The most distinctive feature of this site was a leucine at the far end of a greasy helix, a bare nonpolar side chain beside a loop whose backbone offered hydrogen-bonding groups. It belonged to a Ricin B lectin domain-containing protein from Lentzea, of a family best known for binding sugars. The binder was a minibinder of 65 residues. Every structure and every outcome described here was computed, not measured, so each effect on binding is a prediction.

Target sequence: MFTKTMVAAAVVTTALSGAGLAAAQDREPGVGAQAVSGPFNLRIGFSPFRNLEAVRSTVDQAGGAIRQWNFDGTDEQEWLFFSDSTIRPVLNTKMCLDANPDDNRNGGQVYVWPCHGGAPQVWRPWNNQGLTLQNAATGRCLDANPDDSRNGGAIYQWDCHGGAPQQWTRVRRG

Starting binder sequence: NELREELRELREEFREAHLEKMDELVDLFGKGKVDQKEFLEIKKEIKKAFKEAYKEAVKEVKENH

This is the structural model for those sequences.
Amino acid sequence: MFTKTMVAAAVVTTALSGAGLAAAQDREPGVGAQAVSGPFNLRIGFSPFRNLEAVRSTVDQAGGAIRQWNFDGTDEQEWLFFSDSTIRPVLNTKMCLDANPDDNRNGGQVYVWPCHGGAPQVWRPWNNQGLTLQNAATGRCLDANPDDSRNGGAIYQWDCHGGAPQQWTRVRRG
Amino acid sequence: NELREELRELREEFREAHLEKMDELVDLFGKGKVDQKEFLEIKKEIKKAFKEAYKEAVKEVKENH
């Protein structure tokens, strides 16, 4: 019978020796990303609870596509929250989730775009609620189209209402 | 019933340890001690190490049941 202490000790030793984490701890601090939390799946609040996904083939391009997609454990579905209130794909942290301010309407475009520090890339909890994310430029919220509930279904900006299409649960996968 | 409970506890212990190491990685990334490529590579190495260790621990629990 394994004890919790024996299993935890074996896991720590193996992970540290294989991961390279200890070597990174000895480095001098540099300039770079200021991630504050994550990585998370951002899970949509209606069945079948798909995740926000940055499409790998376009994530490095301005206007790179995002969509809803079934959980698959890939980096495409993992997001970091940064100290500047940006939300960035782990695939490329120089890219920011961005609501197109020139498409400021219900169903307006949302994508990944090179981070520039502007309001289209700032997302805040709507009404001090942590699940609904409001864009600082457009005042609209991140929304998964419930009538397009499939792999590849649309993600857009929409009038904030806090309902299931605008409920984004931050899920850690271990 | 005992085996099922032991496996559940084992899974939770490994999940907690995995997330703790991820938190350490994210802290290093936020401090600029790790660049983007290193972040993704170390993230992958942590996941692989815990997956392999968890698989072996499950085998040991089942063999001792």
């Amino acid at each position: 019978m394994f004890t919790k202490t024996m299993v935890a000790a074996a896991v720590v030793t193996t992970a540290l020796s294989g991961a390279g984490l200890a070597a990174a701890q000895d480095r001098e601090p540099g300039v770079g990303a200021q991630a504050v939390s994550g990585p998370f799946n951002l899970r949509i609040g209606f069945s079948p609870f798909r995740n926000l996904e940055a499409v790998r083939s376009t994530v490095d391009q301005a206007g790179g596509a995002i969509r809803q997609w079934n959980f698959d454990g890939t980096d495409e579905q993992e997001w970091l929250f940064f100290s500047d209130s940006t939300i960035r794909p782990v695939l490329n942290t120089k890219m920011c989730l961005d609501a197109n301010p020139d498409d400021n309407r219900n169903g307006g475009q949302v994508y990944v775009w090179p981070c520039h520090g502007g309001a289209p890339q700032v997302w805040r909890p709507w009404n001090n609620q942590g699940l609904t994310l409001q864009n600082a430029a457009t005042g609209r919220c991140l929304d998964a189209n419930p009538d397009d509930s499939r792999n590849g279904g649309a993600i857009y900006q929409w009038d904030c209402h806090g309902g299931a299409p605008q409920q984004w649960t931050r899920v850690r996968r271990g | 019933n005992e085996l099922r409970e032991e496996l559940r506890e084992l899974r939770e212990e490994f999940r907690e340890a995995h997330l703790e190491k991820m938190d350490e990685l994210v802290d290093l990334f936020g401090k600029g001690k790790v660049d983007q490529k290193e972040f993704l590579e170390i993230k992958k190495e942590i996941k692989k190490a815990f997956k392999e260790a968890y698989k072996e621990a499950v085998k040991e629990v089942k063999e001792n049941h």

The leucine was the target's Leu21. Leading up to it, the target's helix presented mostly alanine, valine and leucine. Beyond it lay the loop from Arg27 to Pro39, then a nonpolar patch at Leu80, Phe82 and Val90, with Thr93 beside it. Charge sat at the margins, negative at Asp75 and Glu78 and positive at Arg172 and Arg173. In the starting model, the binder's helix 1 laid Leu25 and Leu28 against Leu21 and placed Phe29 near Leu80. Its helix 2 brought Phe39 and Leu40 to Val90, while Lys43 paired with Asp75 and Glu78. This design was the first incumbent.

The first candidate changed Phe29 to Asn, near the end of the binder's helix 1. Carrying this change, the binder was predicted to be severely impaired in binding relative to the incumbent, which was retained. Phe29 had rested against the target's Leu80 and Thr93. With Asn29 the model gave no reliable placement, so no new contacts could be read. A small polar side chain probably could not replace the aromatic ring's nonpolar surface.

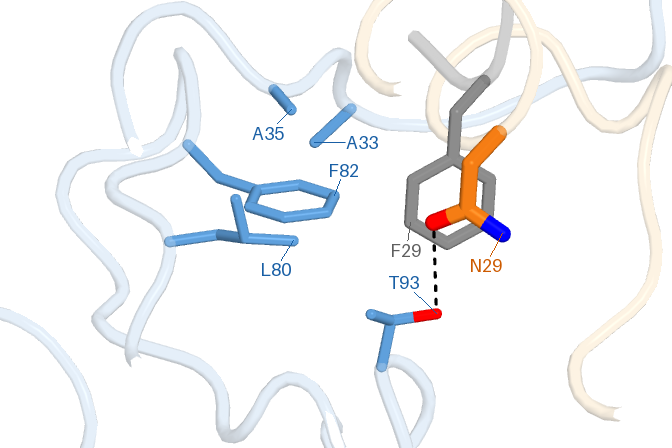
Phe29 to Asn in the binder, with the old side chain in gray, the new one in orange and the target's Ala33, Ala35, Leu80, Phe82 and Thr93 in blue. Only one of the repeated predictions is pictured each time, with dashes for its possible hydrogen bonds; a bond that most other predictions lack is treated as absent in the text.

The next candidate changed Leu40 to Phe in helix 2. With this variant, interaction with the target was predicted to be strongly disfavoured, and the incumbent stood. Leu40 had lain against the target's Val90. No dependable pose was obtained for Phe40, so its contacts remained unknown. The larger, stiffer ring may have been too bulky for the space that leucine had filled.

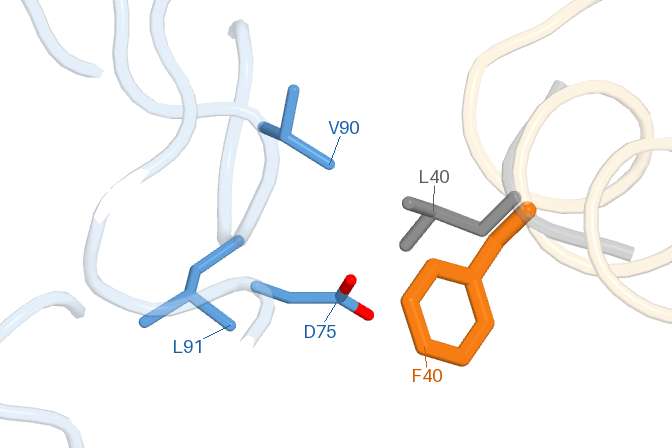
Leu40 to Phe in the binder, shown with the target's Asp75, Val90 and Leu91.

Leu25 to Lys followed, in the middle of helix 1. The variant's affinity for the target was estimated to be far lower than that of the incumbent, which was kept. Leu25 had met the target's Leu21, one nonpolar side chain against another. The model did not settle on a trustworthy position for the lysine variant. A likely reason is that a positive charge was poorly suited to a leucine neighbour.

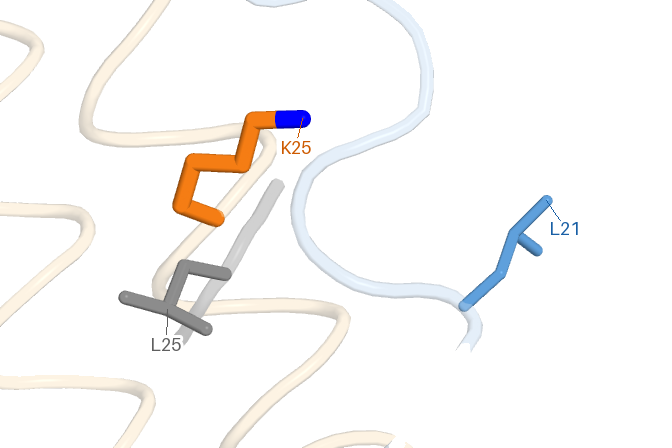
Leu25 to Lys in the binder, shown with the target's Leu21.

Another candidate changed Gly30 to Ala, at the end of helix 1. Carrying this change, the binder was predicted to be greatly improved in binding, and it became the new incumbent. Gly30 had made only slight contact with the target's Gln34 and Ala35. Ala30 formed a backbone-to-backbone hydrogen bond with Gln34 and rested against Val36, which the binder's Val26 also reached. Phe29 lost its contact with Leu80. The added methyl group plausibly supplied a small nonpolar surface for Val36.

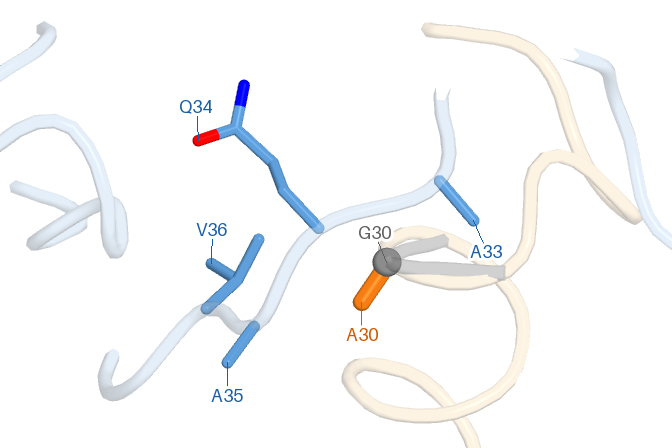
Gly30 to Ala in the binder, shown with the target's Ala33, Gln34, Ala35 and Val36.

Lys47 to Arg, in helix 2, was tried on that design. Under this variant, interaction with the target was predicted to be favoured by a clear margin, and the change was carried forward. The side chain of Lys47 had hydrogen-bonded to the backbone of the target's Gly73. Arg47 instead formed a salt bridge with Glu78, hydrogen-bonded to the backbone of Gly174 and lay against Arg173 and Gly174. It also sat near the like charge of Arg173. Elsewhere the binder's Leu10, His18 and Ala53 gained contacts, while Phe29 lost Phe82. The new pairing with Glu78 may have outweighed the repulsion from Arg173.

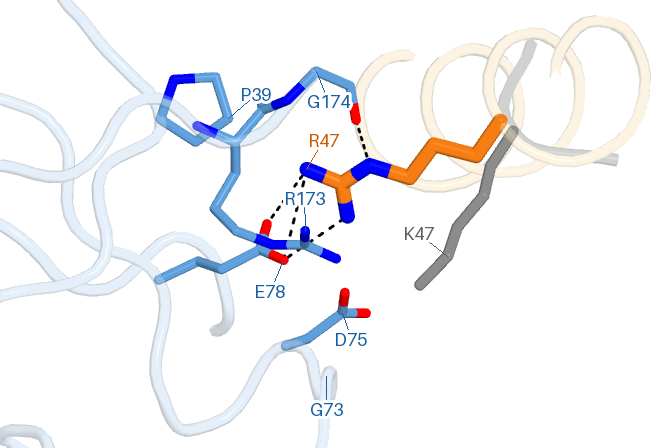
Lys47 to Arg in the binder, shown with the target's Pro39, Gly73, Asp75, Glu78, Arg173 and Gly174.

The candidate after this returned to helix 2 with Leu40 to Met. Its affinity for the target was estimated to be close to that of the incumbent, which was left in place. Leu40 had touched Val90; Met40 kept that contact and added one with Asp75. Methionine is also nonpolar, and its flexibility may have let it occupy much the same space.

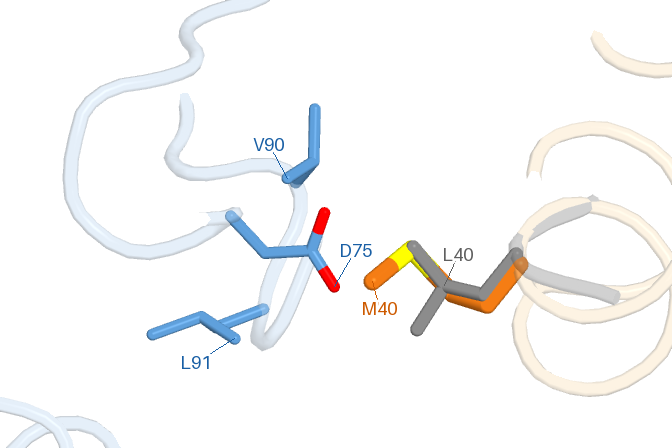
Leu40 to Met in the binder, shown with the target's Asp75, Val90 and Leu91.

Ala49 to Ser altered a small residue further along helix 2. Carrying it, the binder was predicted to be essentially unchanged in binding, and the incumbent stayed. Ala49 had only grazed the target's Val12 and Ala15, and Ser49 held no lasting contact. Contacts from the binder's Leu10, Glu13 and Phe14 to the target's helix also disappeared. Since the original contact was so slight, its loss may have cost little, though the contacts do not explain why the other losses had no visible effect.

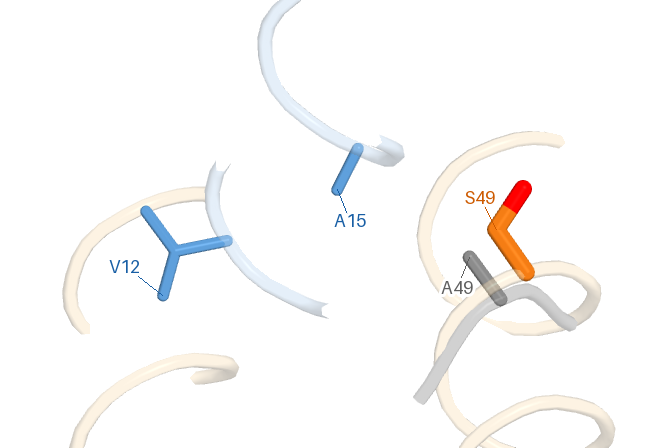
Ala49 to Ser in the binder, shown with the target's Val12 and Ala15.

Gln36 to Asn was placed at the start of helix 2. Under this variant, interaction with the target was predicted to be clearly favoured, and the design became the incumbent. The side chain of Gln36 had hydrogen-bonded to Thr93, both to its backbone and to its side chain, and had lain against Asn92. Asn36 kept both hydrogen bonds, added one to the backbone of Val90 and rested against Thr93 instead of Asn92. Phe29 also regained Phe82. The shorter amide side chain may simply have suited this polar spot better.

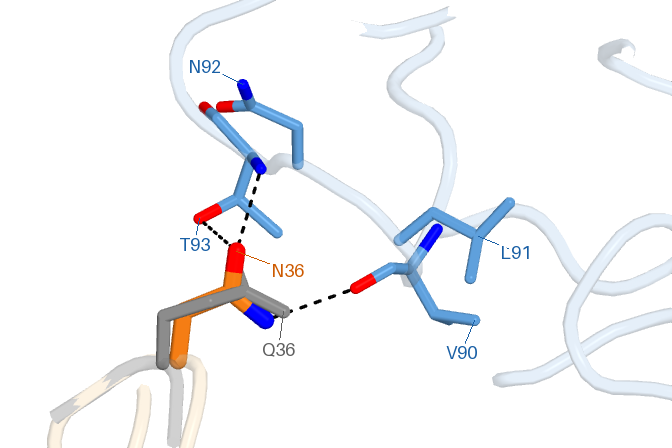
Gln36 to Asn in the binder, shown with the target's Val90, Leu91, Asn92 and Thr93.

Position 30 was then revisited with Ala30 to His. The variant's affinity for the target was estimated to be far lower than that of the incumbent, which was retained. Ala30 had held the backbone hydrogen bond with Gln34 and the contact with Val36. His30 had neither, and lay against Gln34 and Ala35 instead. Histidine was probably too large and too polar for a place where alanine had fitted closely.

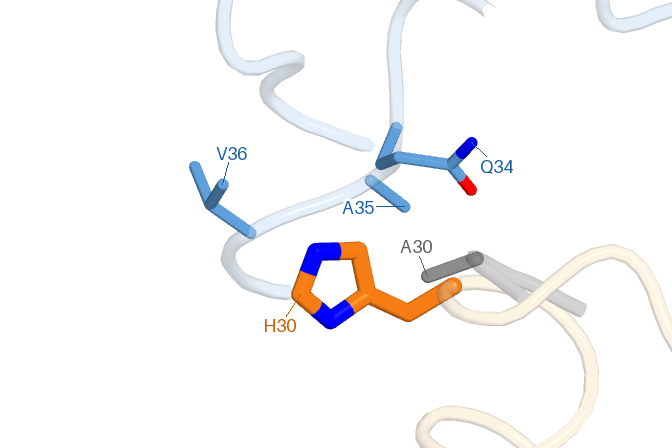
Ala30 to His in the binder, shown with the target's Gln34, Ala35 and Val36.

Leu28 to Phe brought an aromatic ring to helix 1. Carrying this change, the binder was predicted to be about level with the incumbent in binding, and it was not adopted. Leu28 had rested against the target's Leu21, Ala24 and Gln25, and Phe28 met the same three residues. The binder's Ile42 gained Gly20, while the side chain of Lys33 lost its hydrogen bond to the backbone of Arg27. One nonpolar side chain seemingly did the work of the other here.

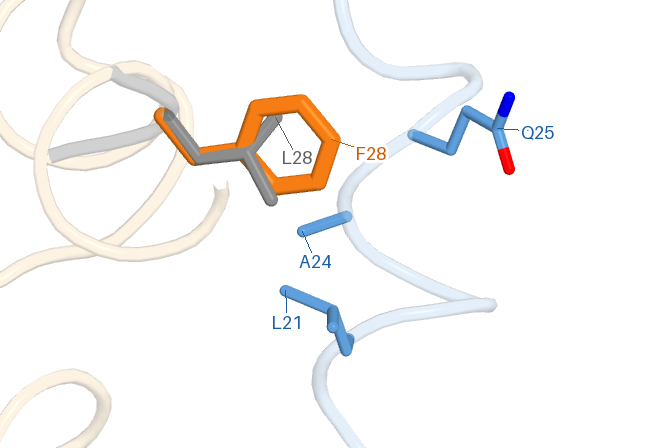
Leu28 to Phe in the binder, shown with the target's Leu21, Ala24 and Gln25.

With Glu13 to Gly, a charged side chain was removed from helix 1. Interaction with the target was predicted to be unaffected, and the incumbent remained. Glu13 had only brushed against the target's Thr5; Gly13 came just as lightly near Thr5 and Ala8. Elsewhere, the binder's Ala17 gained Ala9 and Ile42 gained Gly20, while Ile46 lost Leu16. The side chain at this position appeared to contribute little in either form.

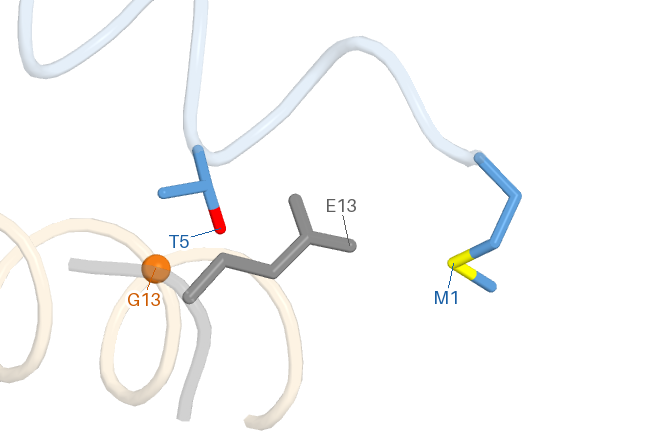
Glu13 to Gly in the binder, shown with the target's Met1 and Thr5.

Glu45 to Val placed a nonpolar side chain on helix 2, facing the target's helix. The variant's affinity for the target was estimated to be close to that of the incumbent, which was kept. Glu45 had scarcely met Leu16 and Ala19, whereas Val45 lay against Ala15 and Ala19. Ala49 moved from Leu16 to Val12, and Leu25 lost Leu21. The local nonpolar gain may have been offset by that loss.

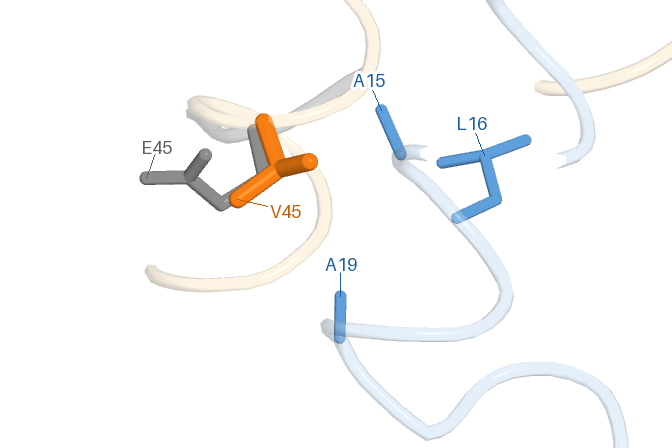
Glu45 to Val in the binder, shown with the target's Ala15, Leu16 and Ala19.

In the loop between the helices, Lys33 was changed to Glu. Carrying this change, the binder was predicted to be much the same in binding, and the incumbent stood. The side chain of Lys33 had hydrogen-bonded to the backbones of Gln25 and Arg27, its own backbone had bonded to Arg27, and it had rested against Arg27, Glu28 and Pro29. Glu33 kept only faint contact with Ala24 and Arg27. Leu25, Leu28 and Ala30 also lost contacts, and Lys21 gained a hydrogen bond to Thr13. The contacts do not explain why so much could be lost at so little predicted cost.

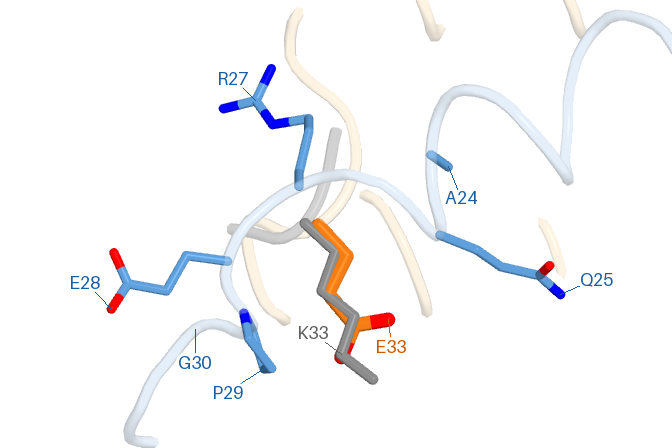
Lys33 to Glu in the binder, shown with the target's Ala24, Gln25, Arg27, Glu28, Pro29 and Gly30.

Gly32 to His was tested in the same loop. Under this variant, interaction with the target was predicted to be strongly disfavoured, and the incumbent was retained. Gly32 had made only light contact with the target's Gly30. His32 gained more, lying against Pro29 and Gly30 and hydrogen-bonding through its side chain to the backbone of Gly30, and Phe29 reached Ala35. Yet Leu25 lost Leu21, Val26 lost Val36 and Leu28 lost Ala24. The bulk of histidine in the loop may have disturbed the nonpolar contacts of helix 1.

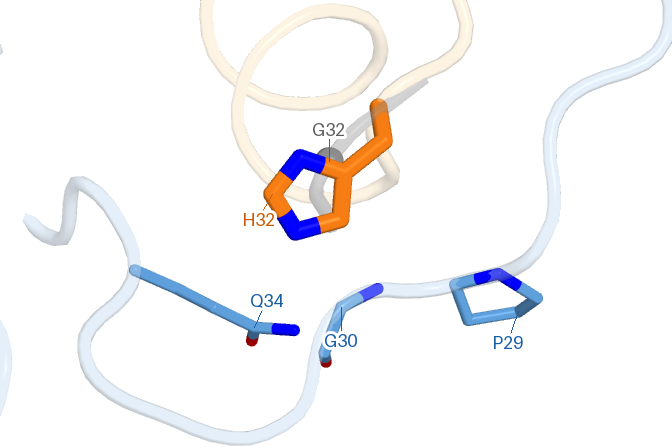
Gly32 to His in the binder, shown with the target's Pro29, Gly30 and Gln34.

Leu25 to Gln returned to the residue opposite the target's Leu21. The variant's affinity for the target was estimated to be lower than that of the incumbent, which was not replaced. Leu25 had rested against Leu21; Gln25 held no stable contact. Leu28 lost Ala24 and Gln25, and the backbone hydrogen bond between Ala30 and Gln34 was lost. Glu13 gained a hydrogen bond to the backbone of Thr5, and Asp35 a salt bridge with Arg27. A polar side chain, even uncharged, was probably a poor partner for leucine.

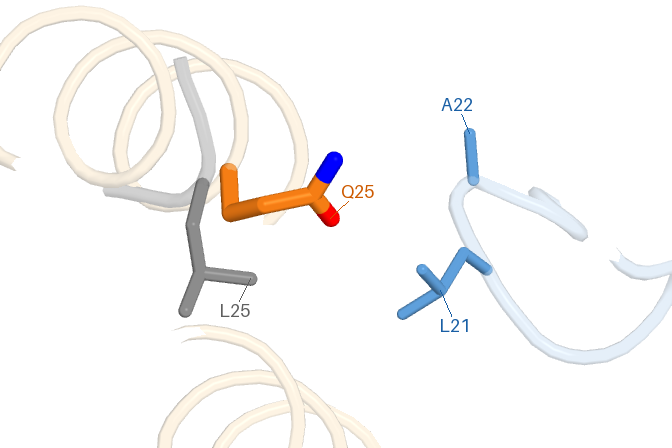
Leu25 to Gln in the binder, shown with the target's Leu21 and Ala22.

Lys31 to Leu changed a charged residue at the end of helix 1. Carrying it, the binder was predicted to be practically unchanged in binding, and the incumbent stayed. Both Lys31 and Leu31 made the same backbone-to-backbone hydrogen bond with the target's Gly30. Because that bond did not involve the side chain, swapping charge for a nonpolar group probably mattered little.

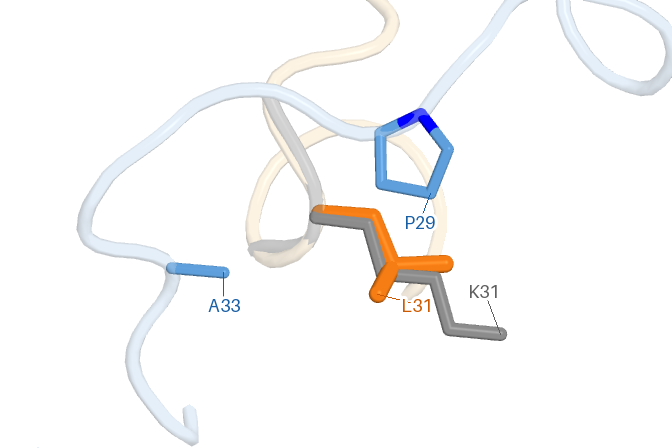
Lys31 to Leu in the binder, shown with the target's Pro29 and Ala33.

The overall best design was therefore the one carrying Gly30 to Ala, Lys47 to Arg and Gln36 to Asn, predicted to bind far better than the starting binder.

Final binder sequence: NELREELRELREEFREAHLEKMDELVDLFAKGKVDNKEFLEIKKEIRKAFKEAYKEAVKEVKENH

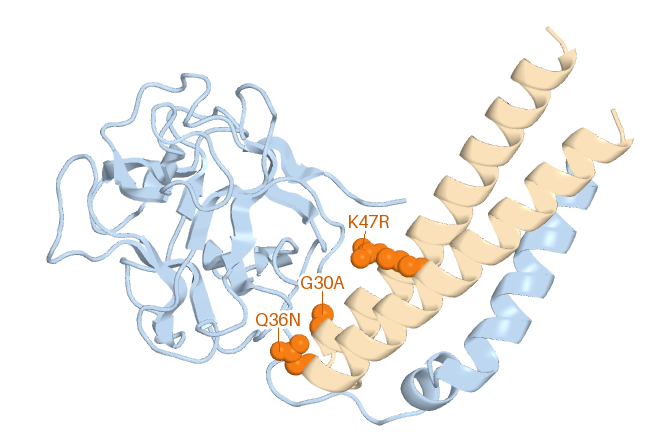
The whole final complex, with the target in pale blue, the binder in pale orange and the side chains that differ from the starting design shown as orange spheres.

Taken together, the predictions favoured a binder that met this target with nonpolar side chains at the centre and selected polar or charged ones around them. Opposite Leu21, position 25 called for leucine; glutamine and lysine were both disfavoured. Position 28 accepted leucine or phenylalanine. Position 29 favoured phenylalanine over asparagine near Leu80, Phe82 and Thr93, and position 40 accepted leucine or methionine beside Val90 but not phenylalanine.

Close to Gln34 and Val36, position 30 favoured alanine, with glycine weaker and histidine strongly disfavoured. Glycine was best kept at position 32, where histidine did poorly despite its new contacts. Asparagine suited position 36 beside Val90 and Thr93, and arginine suited position 47, within reach of Glu78.

Positions 13, 31, 33, 45 and 49 tolerated the single changes tried there, so the predictions gave little reason to prefer either residue. Lys43 with Asp75 and Glu78, Asp23 with Arg172, and Glu38 with Arg27 formed salt bridges in the final model, but none of these binder residues was varied, so their importance remained untested. Above all, the predictions advised against polar side chains opposite Leu21 and against bulk where the binder passed close to the target's loop.